The target is large ribosomal subunit protein eL18 from Euryarchaeota.

Target sequence: MPKQNPRLVSLIERLRERASDEGDVWNELASRLDSPSRSRAEVNVSKIERYADEGETVVVPGKVLGGGVLSKSVDVAAFDFSSSARDKIDDAGGEPVALDDFVDDADGSGVRVVR

Starting nanobody, numbered sequentially along its chain: QLQLVESGGGLVQAGGSLRLSCTASGSVSRMGWFRQGPGKEREFVAYINYIKDSTYYADSVKGRFTISRDNAKNTLYLQMNSLKSEDTAVYYCAATTPDRPAIWVWGKGTRVTVSS

Folding the sequences together gives this model.
């Protein structure tokens, strides 16, 4: 019961429900989000630039930060974004979305986890 | 549910041109083109963000391909010039909607073959 954020608790539950039918990516995301807050991903846009291919959807089980350069057009689903991260993703032509809004409609194919 | 209908694919000689069309059945927030060549993964080509009125191109097509739209017909175009054999692919129209801006809906695709 150490999680106090109701949004996060709900998201973890929804991810676990997806994982029961659809494989390991949803379970990995749930497990990483279910860890203590200091252990959750904090990913700069420069890491997204290094690992993502243009046109992919990147999923971050944590927060996206604005450090570095992003020139690739990639959609990013994450629990949270800094304002500079959101701006950089948007300026490069991608869509920054809350993972909450992504998990219900995504089919799980074509995603890349960056942590 | 949004439907996308592509047309304009075909066989064309290297150096030639072709124009693809895609008509959407409803409102879109982004609309564009992806392609999948033989034995390759699907790759981004170009799209328009309808909210920002901005365009984005893959490096491999910059200067050769032009994306445009006709809002009255709810139709997207891809003008492909200076075609190369490497452009041979099935070209898919794809779009997002305002309600689901990171969820792409796909057309059935239209085949483009560039012969040398």
């Amino acid at each position: 019961m150490p999680k106090q954020n109701p949004r996060l608790v709900s998201l973890i539950e929804r991810l676990r429900e997806r994982a029961s039918d659809e494989g390991d990516v949803w379970n990995e995301l749930a497990s990483r989000l279910d860890s203590p807050s200091r252990s959750r991903a904090e990913v700069n846009v420069s890491k997204i630039e290094r690992y993502a291919d243009e046109g992919e959807t990147v999923v971050v089980p944590g927060k996206v930060l604005g450090g570095g350069v992003l020139s690739k057009s990639v959609d990013v689903a994450a629990f949270d974004f800094s304002s500079s991260a959101r701006d950089k993703i948007d300026d490069a032509g991608g869509e920054p979305v809350a993972l909450d809004d992504f998990v219900d409609d995504a089919d799980g194919s074509g995603v890349r986890v960056v942590r | 549910q949004l439907q996308l209908v592509e047309s304009g694919g075909g066989l064309v000689q290297a150096g030639g041109s072709l124009r693809l069309s895609c008509t959407a059945s409803g409102s879109v927030s982004r609309m564009g083109w992806f392609r999948q060549g033989p034995g390759k993964e699907r790759e981004f080509v170009a799209y328009i963000n309808y909210i920002k009125d901005s365009t984005y191109y893959a490096d491999s097509v910059k200067g050769r391909f032009t994306i445009s739209r006709d809002n009255a017909k709810n139709t997207l175009y891809l003008q492909m010039n200076s075609l190369k054999s490497e452009d041979t692919a099935v070209y898919y129209c794809a779009a997002t909607t305002p309600d689901r801006p990171a969820i792409w809906v796909w057309g059935k695709g239209t085949r483009v073959t560039v012969s040398s």

The structures and binding effects described here are all model predictions, and none is an experimental finding.

What happens when the binder changes from N to Y at position 49, in CDR2? Predicted binding is stronger. N49 has no steady partner, whereas Y49 lies against target E95 and forms a hydrogen bond with it, probably because the longer side chain brings both a ring and a hydroxyl within reach. Binder Y47 loses its hydrogen bond to target S73, but the variant still becomes the current lead.

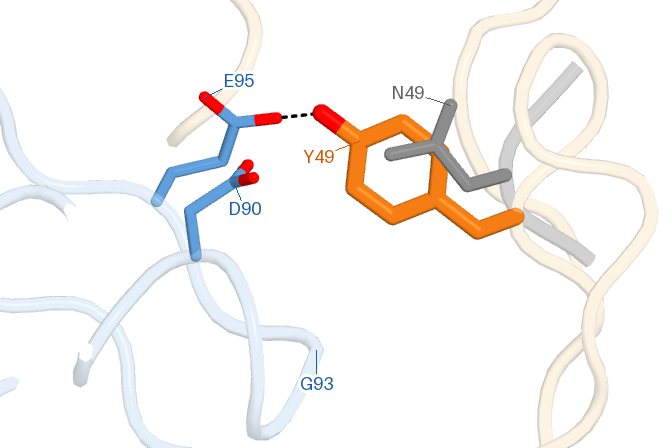
N to Y at position 49, with the old side chain gray, the new one orange, and target D90, G93 and E95 blue. Each close-up shows one of several predicted models, with close polar atoms joined by dashes; the text follows the consensus of the predictions, so the two can differ.

How does the current lead respond to S to A at position 54 together with D to S at position 99? The variant underperforms in silico. Neither position, in CDR2 and CDR3 respectively, touches the target steadily before or after. Binder E41 comes close to the like charge of target D53, which may be unfavorable, but this trial cannot apportion the loss between the replacements.

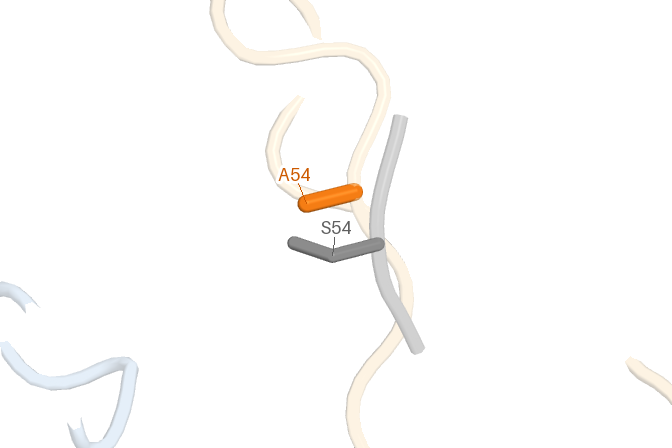
S to A at position 54, with no target residue near enough to draw.

What does D to S at position 99 do alone? Predicted affinity falls, and D99 stays. The contacts do not explain this, since neither side chain has a steady partner on the target. One possibility is that aspartate helps shape CDR3 for the residues that follow it.

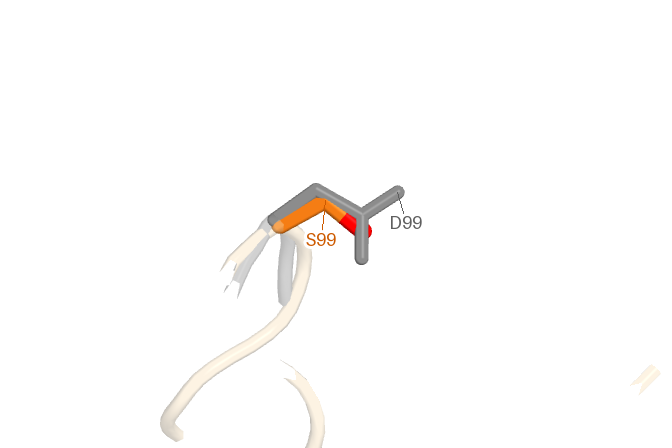
D to S at position 99, with no target residue in drawing range.

What comes of A to T at position 102, in CDR3? Predicted binding is much weaker. In the current lead, A102 rests against target D75 and V97; with threonine, the binder cannot be placed with confidence. Threonine adds a branch and a hydroxyl, and that polar group may be poorly suited to a close fit beside the target's valine.

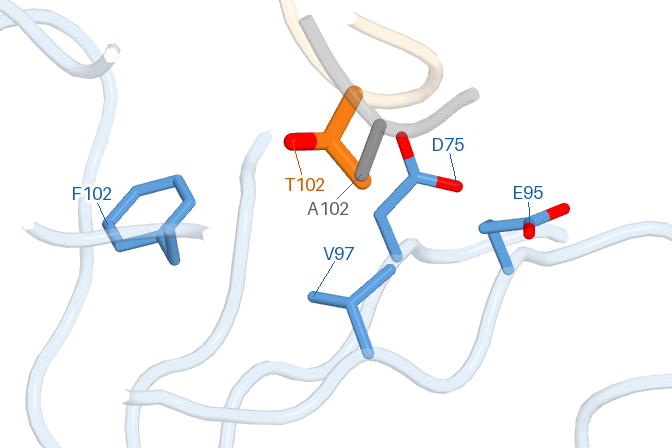
A to T at position 102, beside target D75, E95, V97 and F102.

How do K to H at position 52 and A to H at position 102 fare together? The pair underperforms badly in silico, leaving no reliable binding arrangement. In the current lead, K52 of CDR2 forms a salt bridge with target D90 and a hydrogen bond to its backbone. Histidine is shorter than lysine and mostly neutral, yet far bulkier than the alanine beside target D75 and V97. Either change could be responsible.

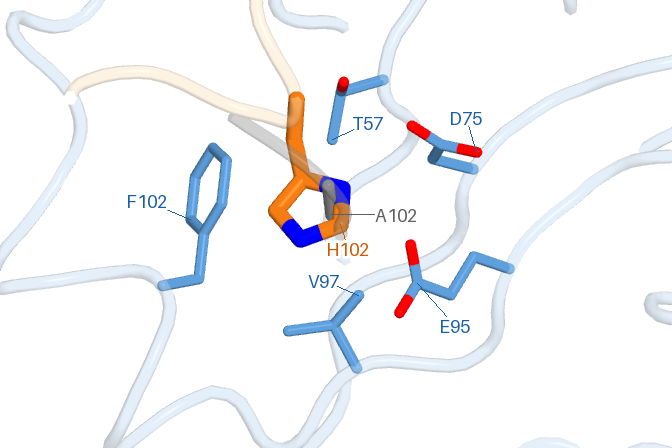
A to H at position 102, among target T57, D75, E95, V97 and F102.

What follows from V to F at position 28 plus R to F at position 100? Predicted affinity falls sharply, and the structure of the complex becomes uncertain. Binder V28, in CDR1, has no steady target contact, while R100, in CDR3, lies against target D105 and forms a salt bridge with it. Phenylalanine cannot supply that charge, a plausible cost, although the replacement at position 28 may contribute too.

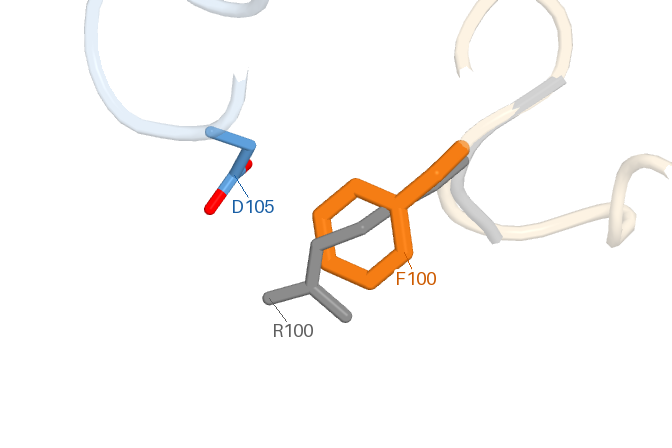
R to F at position 100, next to target D105.

Does T to A at position 55, toward the end of CDR2, make a difference? It is predicted to be harmful, so the current lead keeps T55. Neither residue engages the target steadily, and the contacts give no reason why removing threonine's hydroxyl and methyl groups should matter.

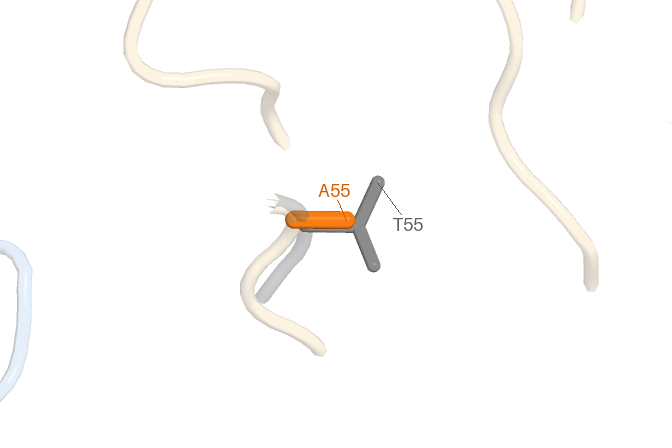
T to A at position 55, with no target residue close enough to show.

What is the effect of Y to L at position 49 combined with W to P at position 104? Predicted binding is far weaker, and no dependable pose emerges. Leucine cannot reproduce the hydrogen bond from binder Y49 to target E95, nor proline the one from binder W104 to target D75. Proline may also distort the CDR3 backbone. This trial alone does not separate these possible costs.

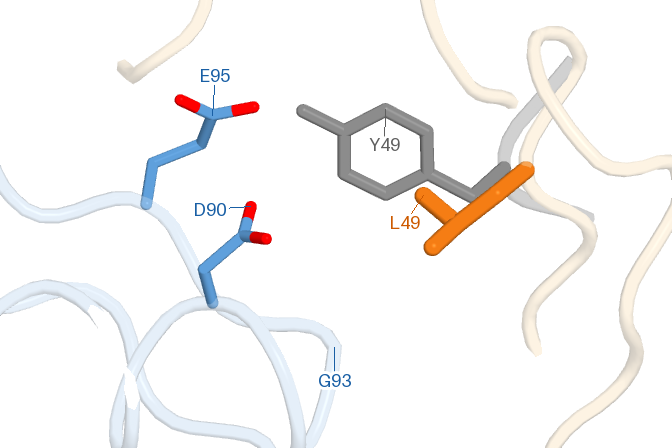
Y to L at position 49, laid onto the earlier design's pose near target D90, G93 and E95.

How does I to R at position 103, in CDR3, turn out? It underperforms in silico. Binder I103 nestles against target F102, D105 and A106, whereas arginine retains only the contact with D105, and binder A102 also loses touch with target D75. No salt bridge from the new arginine appears. The site seems to value nonpolar packing above an extra positive charge, even with an acidic residue at hand.

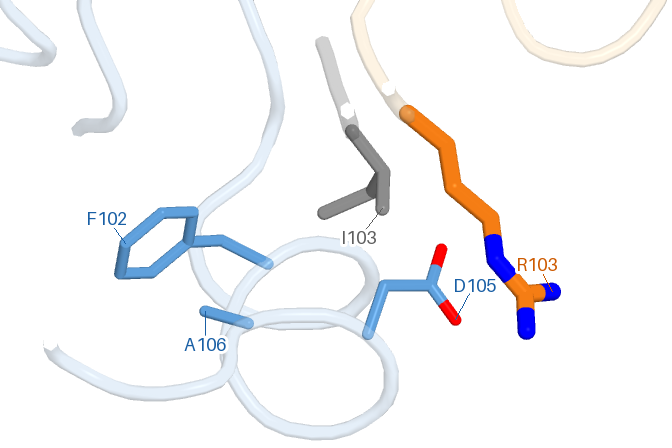
I to R at position 103, facing target F102, D105 and A106.

What about Y to S at position 56, just past CDR2? Predicted affinity drops steeply. Binder Y56 covers target A92 and G93, where a helix gives way to a loop, and the serine variant has no convincing placement. Serine keeps a hydroxyl but lacks the ring, suggesting that tyrosine's reach and broad face are what suit these small target residues.

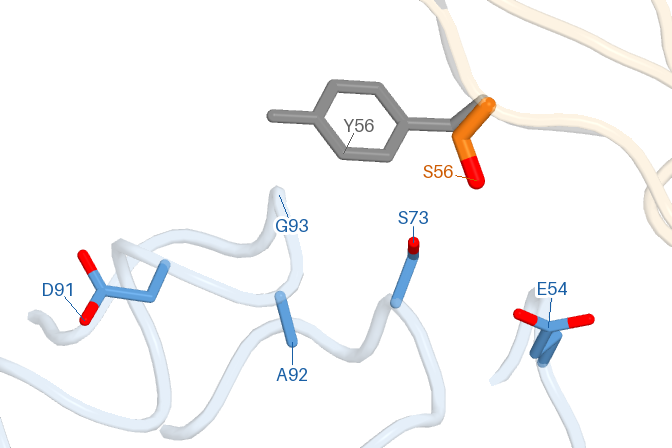
Y to S at position 56, overlaid on the earlier design's pose with target E54, S73, D91, A92 and G93.

What does Y to L at position 49 do by itself? It is predicted to be very harmful. The current lead's packing and hydrogen bond with target E95 give way to an uncertain complex. Losing those contacts is unlikely to be the whole story, because the starting asparagine lacks them too and still supports a pose. A branched, wholly nonpolar side chain may be a poor neighbor for this acidic patch.

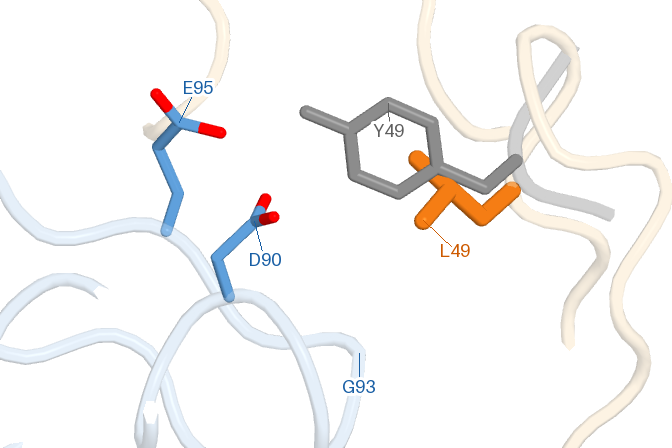
Y to L at position 49, shown with target D90, G93 and E95.

Where does A to Y at position 102 take the design? Predicted binding becomes much weaker, with no trustworthy fit to the target. Alanine meets target D75 and V97 with only a methyl group for a side chain. An aromatic ring probably needs more room than this part of the interface offers.

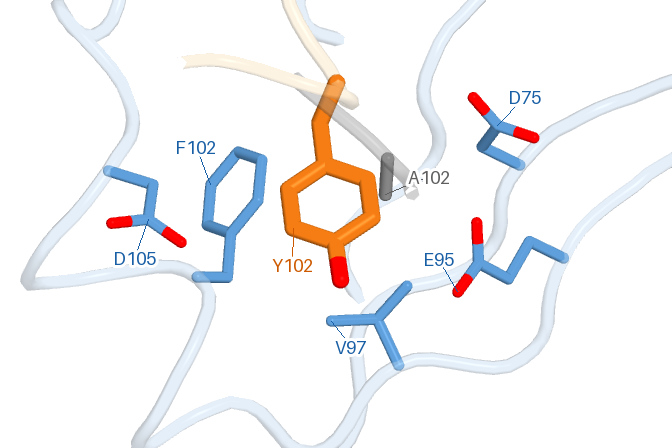
A to Y at position 102, amid target D75, E95, V97, F102 and D105.

And what of A to G at position 102? This variant also underperforms by a wide margin in silico, and its placement is unresolved. Crowding cannot be the reason here. Glycine removes the methyl group that sits by target D75 and V97 and makes the backbone more flexible, so the position appears to need some nonpolar bulk, some stiffness, or both.

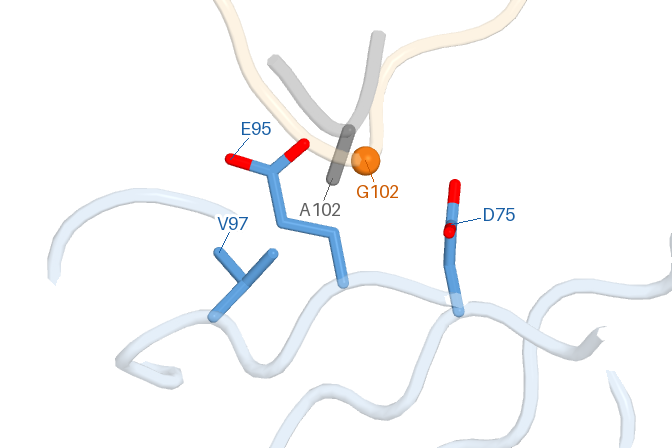
A to G at position 102, near target D75, E95 and V97.

How does the binder take R to E at position 100? Predicted affinity plunges, and no reliable complex is found. Arginine packs against target D105 and pairs with its negative charge, while glutamate would bring another negative charge to the same spot. Exchanging attraction for repulsion is a likely cause, and with no other replacement present, this trial ties the loss to position 100.

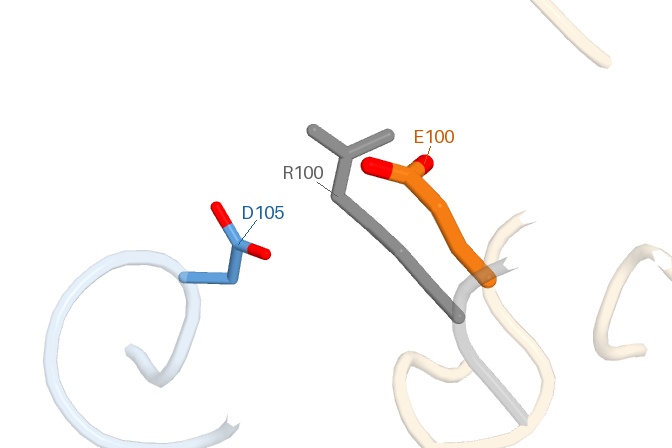
R to E at position 100, placed on the earlier design's pose beside target D105.

What results from Y to Q at position 49 along with A to V at position 102? Predicted binding is weaker, though the binder keeps a defined pose. Q49 touches target G93 and hydrogen bonds to its backbone, in place of tyrosine's contacts with target E95. V102 keeps alanine's contacts with target D75 and V97 and adds target E95 and F102, while binder E41 approaches the like charge of target D53.

Valine is about the size of threonine, so its fit here hints that polarity is part of threonine's trouble, although the two variants also differ at position 49. Wider contact does not ensure a better design, and neither replacement is kept.

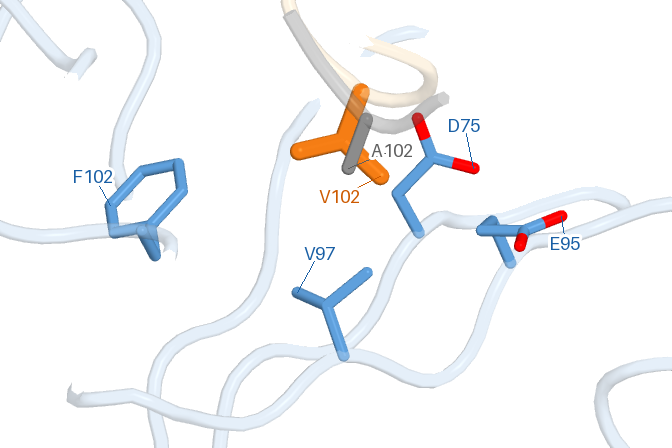
A to V at position 102, surrounded by target D75, E95, V97 and F102.

What do P to M at position 101 and W to H at position 104 bring? Together they are predicted to be very harmful, and the binder's position becomes uncertain. In the current lead, P101 leans on target E95 and W104 hydrogen bonds to target D75. Methionine may loosen a loop that proline holds rigid, and the smaller histidine may fall short of D75, but neither is tested alone.

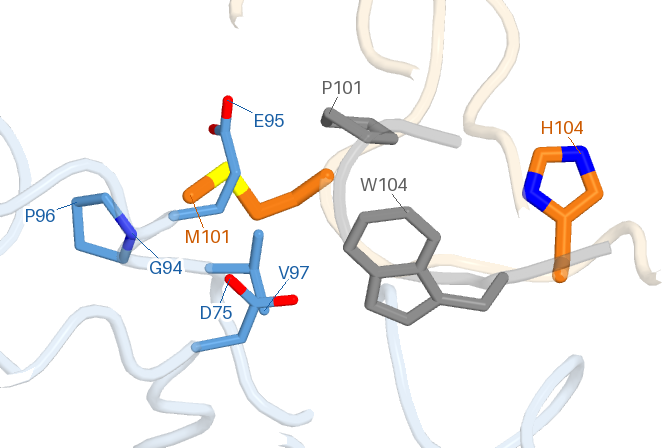
P to M at position 101 and W to H at position 104, laid onto the earlier design's pose with target D75, G94, E95, P96 and V97.

How does Y to N at position 56 work with R to H at position 100? The combination underperforms severely in silico and yields no credible pose. Asparagine lacks the ring that covers target A92 and G93, and histidine is a doubtful substitute in the salt bridge to target D105. Both readings agree with the earlier single replacements at these positions, though each one's share is unknown.

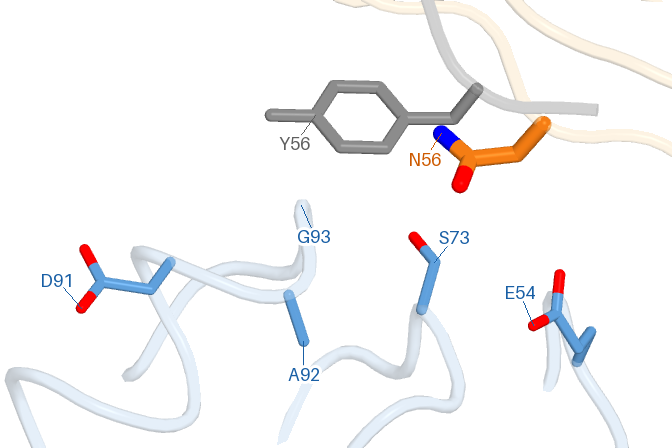
Y to N at position 56, alongside target E54, S73, D91, A92 and G93.

What happens with V to T at position 28 and I to R at position 103? Predicted binding is far weaker, and the complex cannot be modelled with confidence. Arginine alone already gives up isoleucine's packing against target F102 and A106, but with a milder penalty. Threonine therefore seems to add to the damage in this setting, for reasons the contacts do not reveal, since binder V28 has no steady target partner.

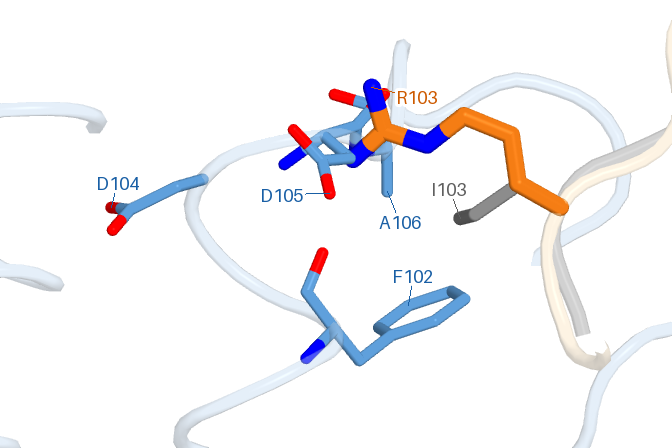
I to R at position 103, superimposed on the earlier design's pose with target F102, D104, D105 and A106.

What comes of I to D at position 51 together with T to A at position 55? The variant outperforms the current lead by a wide margin in silico, and both replacements are kept. Neither CDR2 position contacts the target steadily, before or after. Elsewhere, binder Y49 gains a hydrogen bond to the backbone of target G93, binder A102 gains packing against target F102, and binder K52 loses its hydrogen bond to the backbone of target D90.

The effect may be indirect, through a change in how the loop sits. Because A55 alone is predicted to be harmful, D51 makes the difference when A55 is present, but whether it would help without A55 is untested.

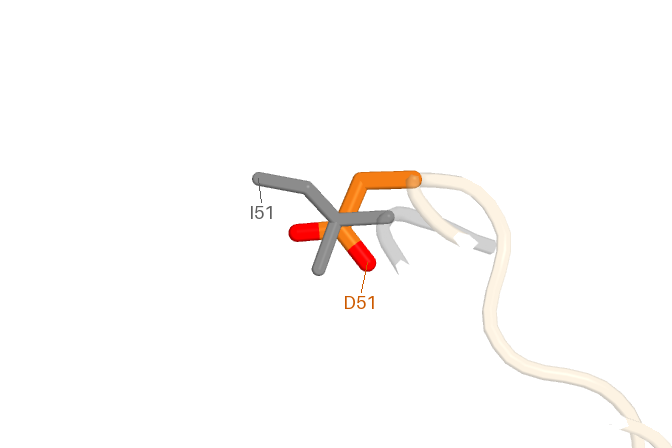
I to D at position 51, with no target residue near enough to appear.

This last variant is the best design overall, with a confidently modelled interface and much stronger predicted binding than the start. It carries N to Y at position 49, I to D at position 51 and T to A at position 55.

Final sequence: QLQLVESGGGLVQAGGSLRLSCTASGSVSRMGWFRQGPGKEREFVAYIYYDKDSAYYADSVKGRFTISRDNAKNTLYLQMNSLKSEDTAVYYCAATTPDRPAIWVWGKGTRVTVSS

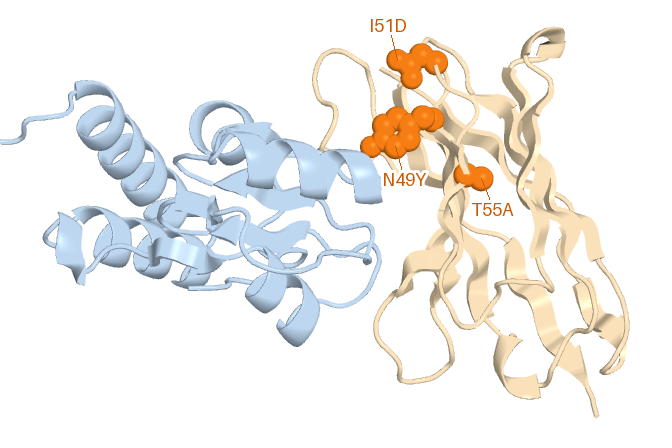
The whole final complex, with the target pale blue, the binder pale orange and the side chains that differ from the start as orange spheres.

Against this target, the predictions favor a binder that lays tyrosines over the stretch from target A92 to E95. Binder Y47 and Y49 hydrogen bond to the backbone of target G93, Y49 also engages target E95, and Y56 covers target A92 and G93. Arginines meet the acidic residues, with binder R100 paired to target D105 and binder R30 to target D75, while binder F44 rests on target E54 and G55. Positions 30, 44 and 47 are never varied, so their roles are inferred from the modelled structure alone.

In CDR3, the predictions favor compact, nonpolar packing: binder P101 on target E95, binder A102 against target D75, V97 and F102, and binder I103 against target F102, D105 and A106. They also favor keeping binder D99 and the pairing of D51 with A55, although none of these touches the target steadily. They disfavor leucine at binder position 49, loss of the ring at 56, loss of the positive charge at 100, arginine at 103, and glycine, threonine or a bulky ring at 102.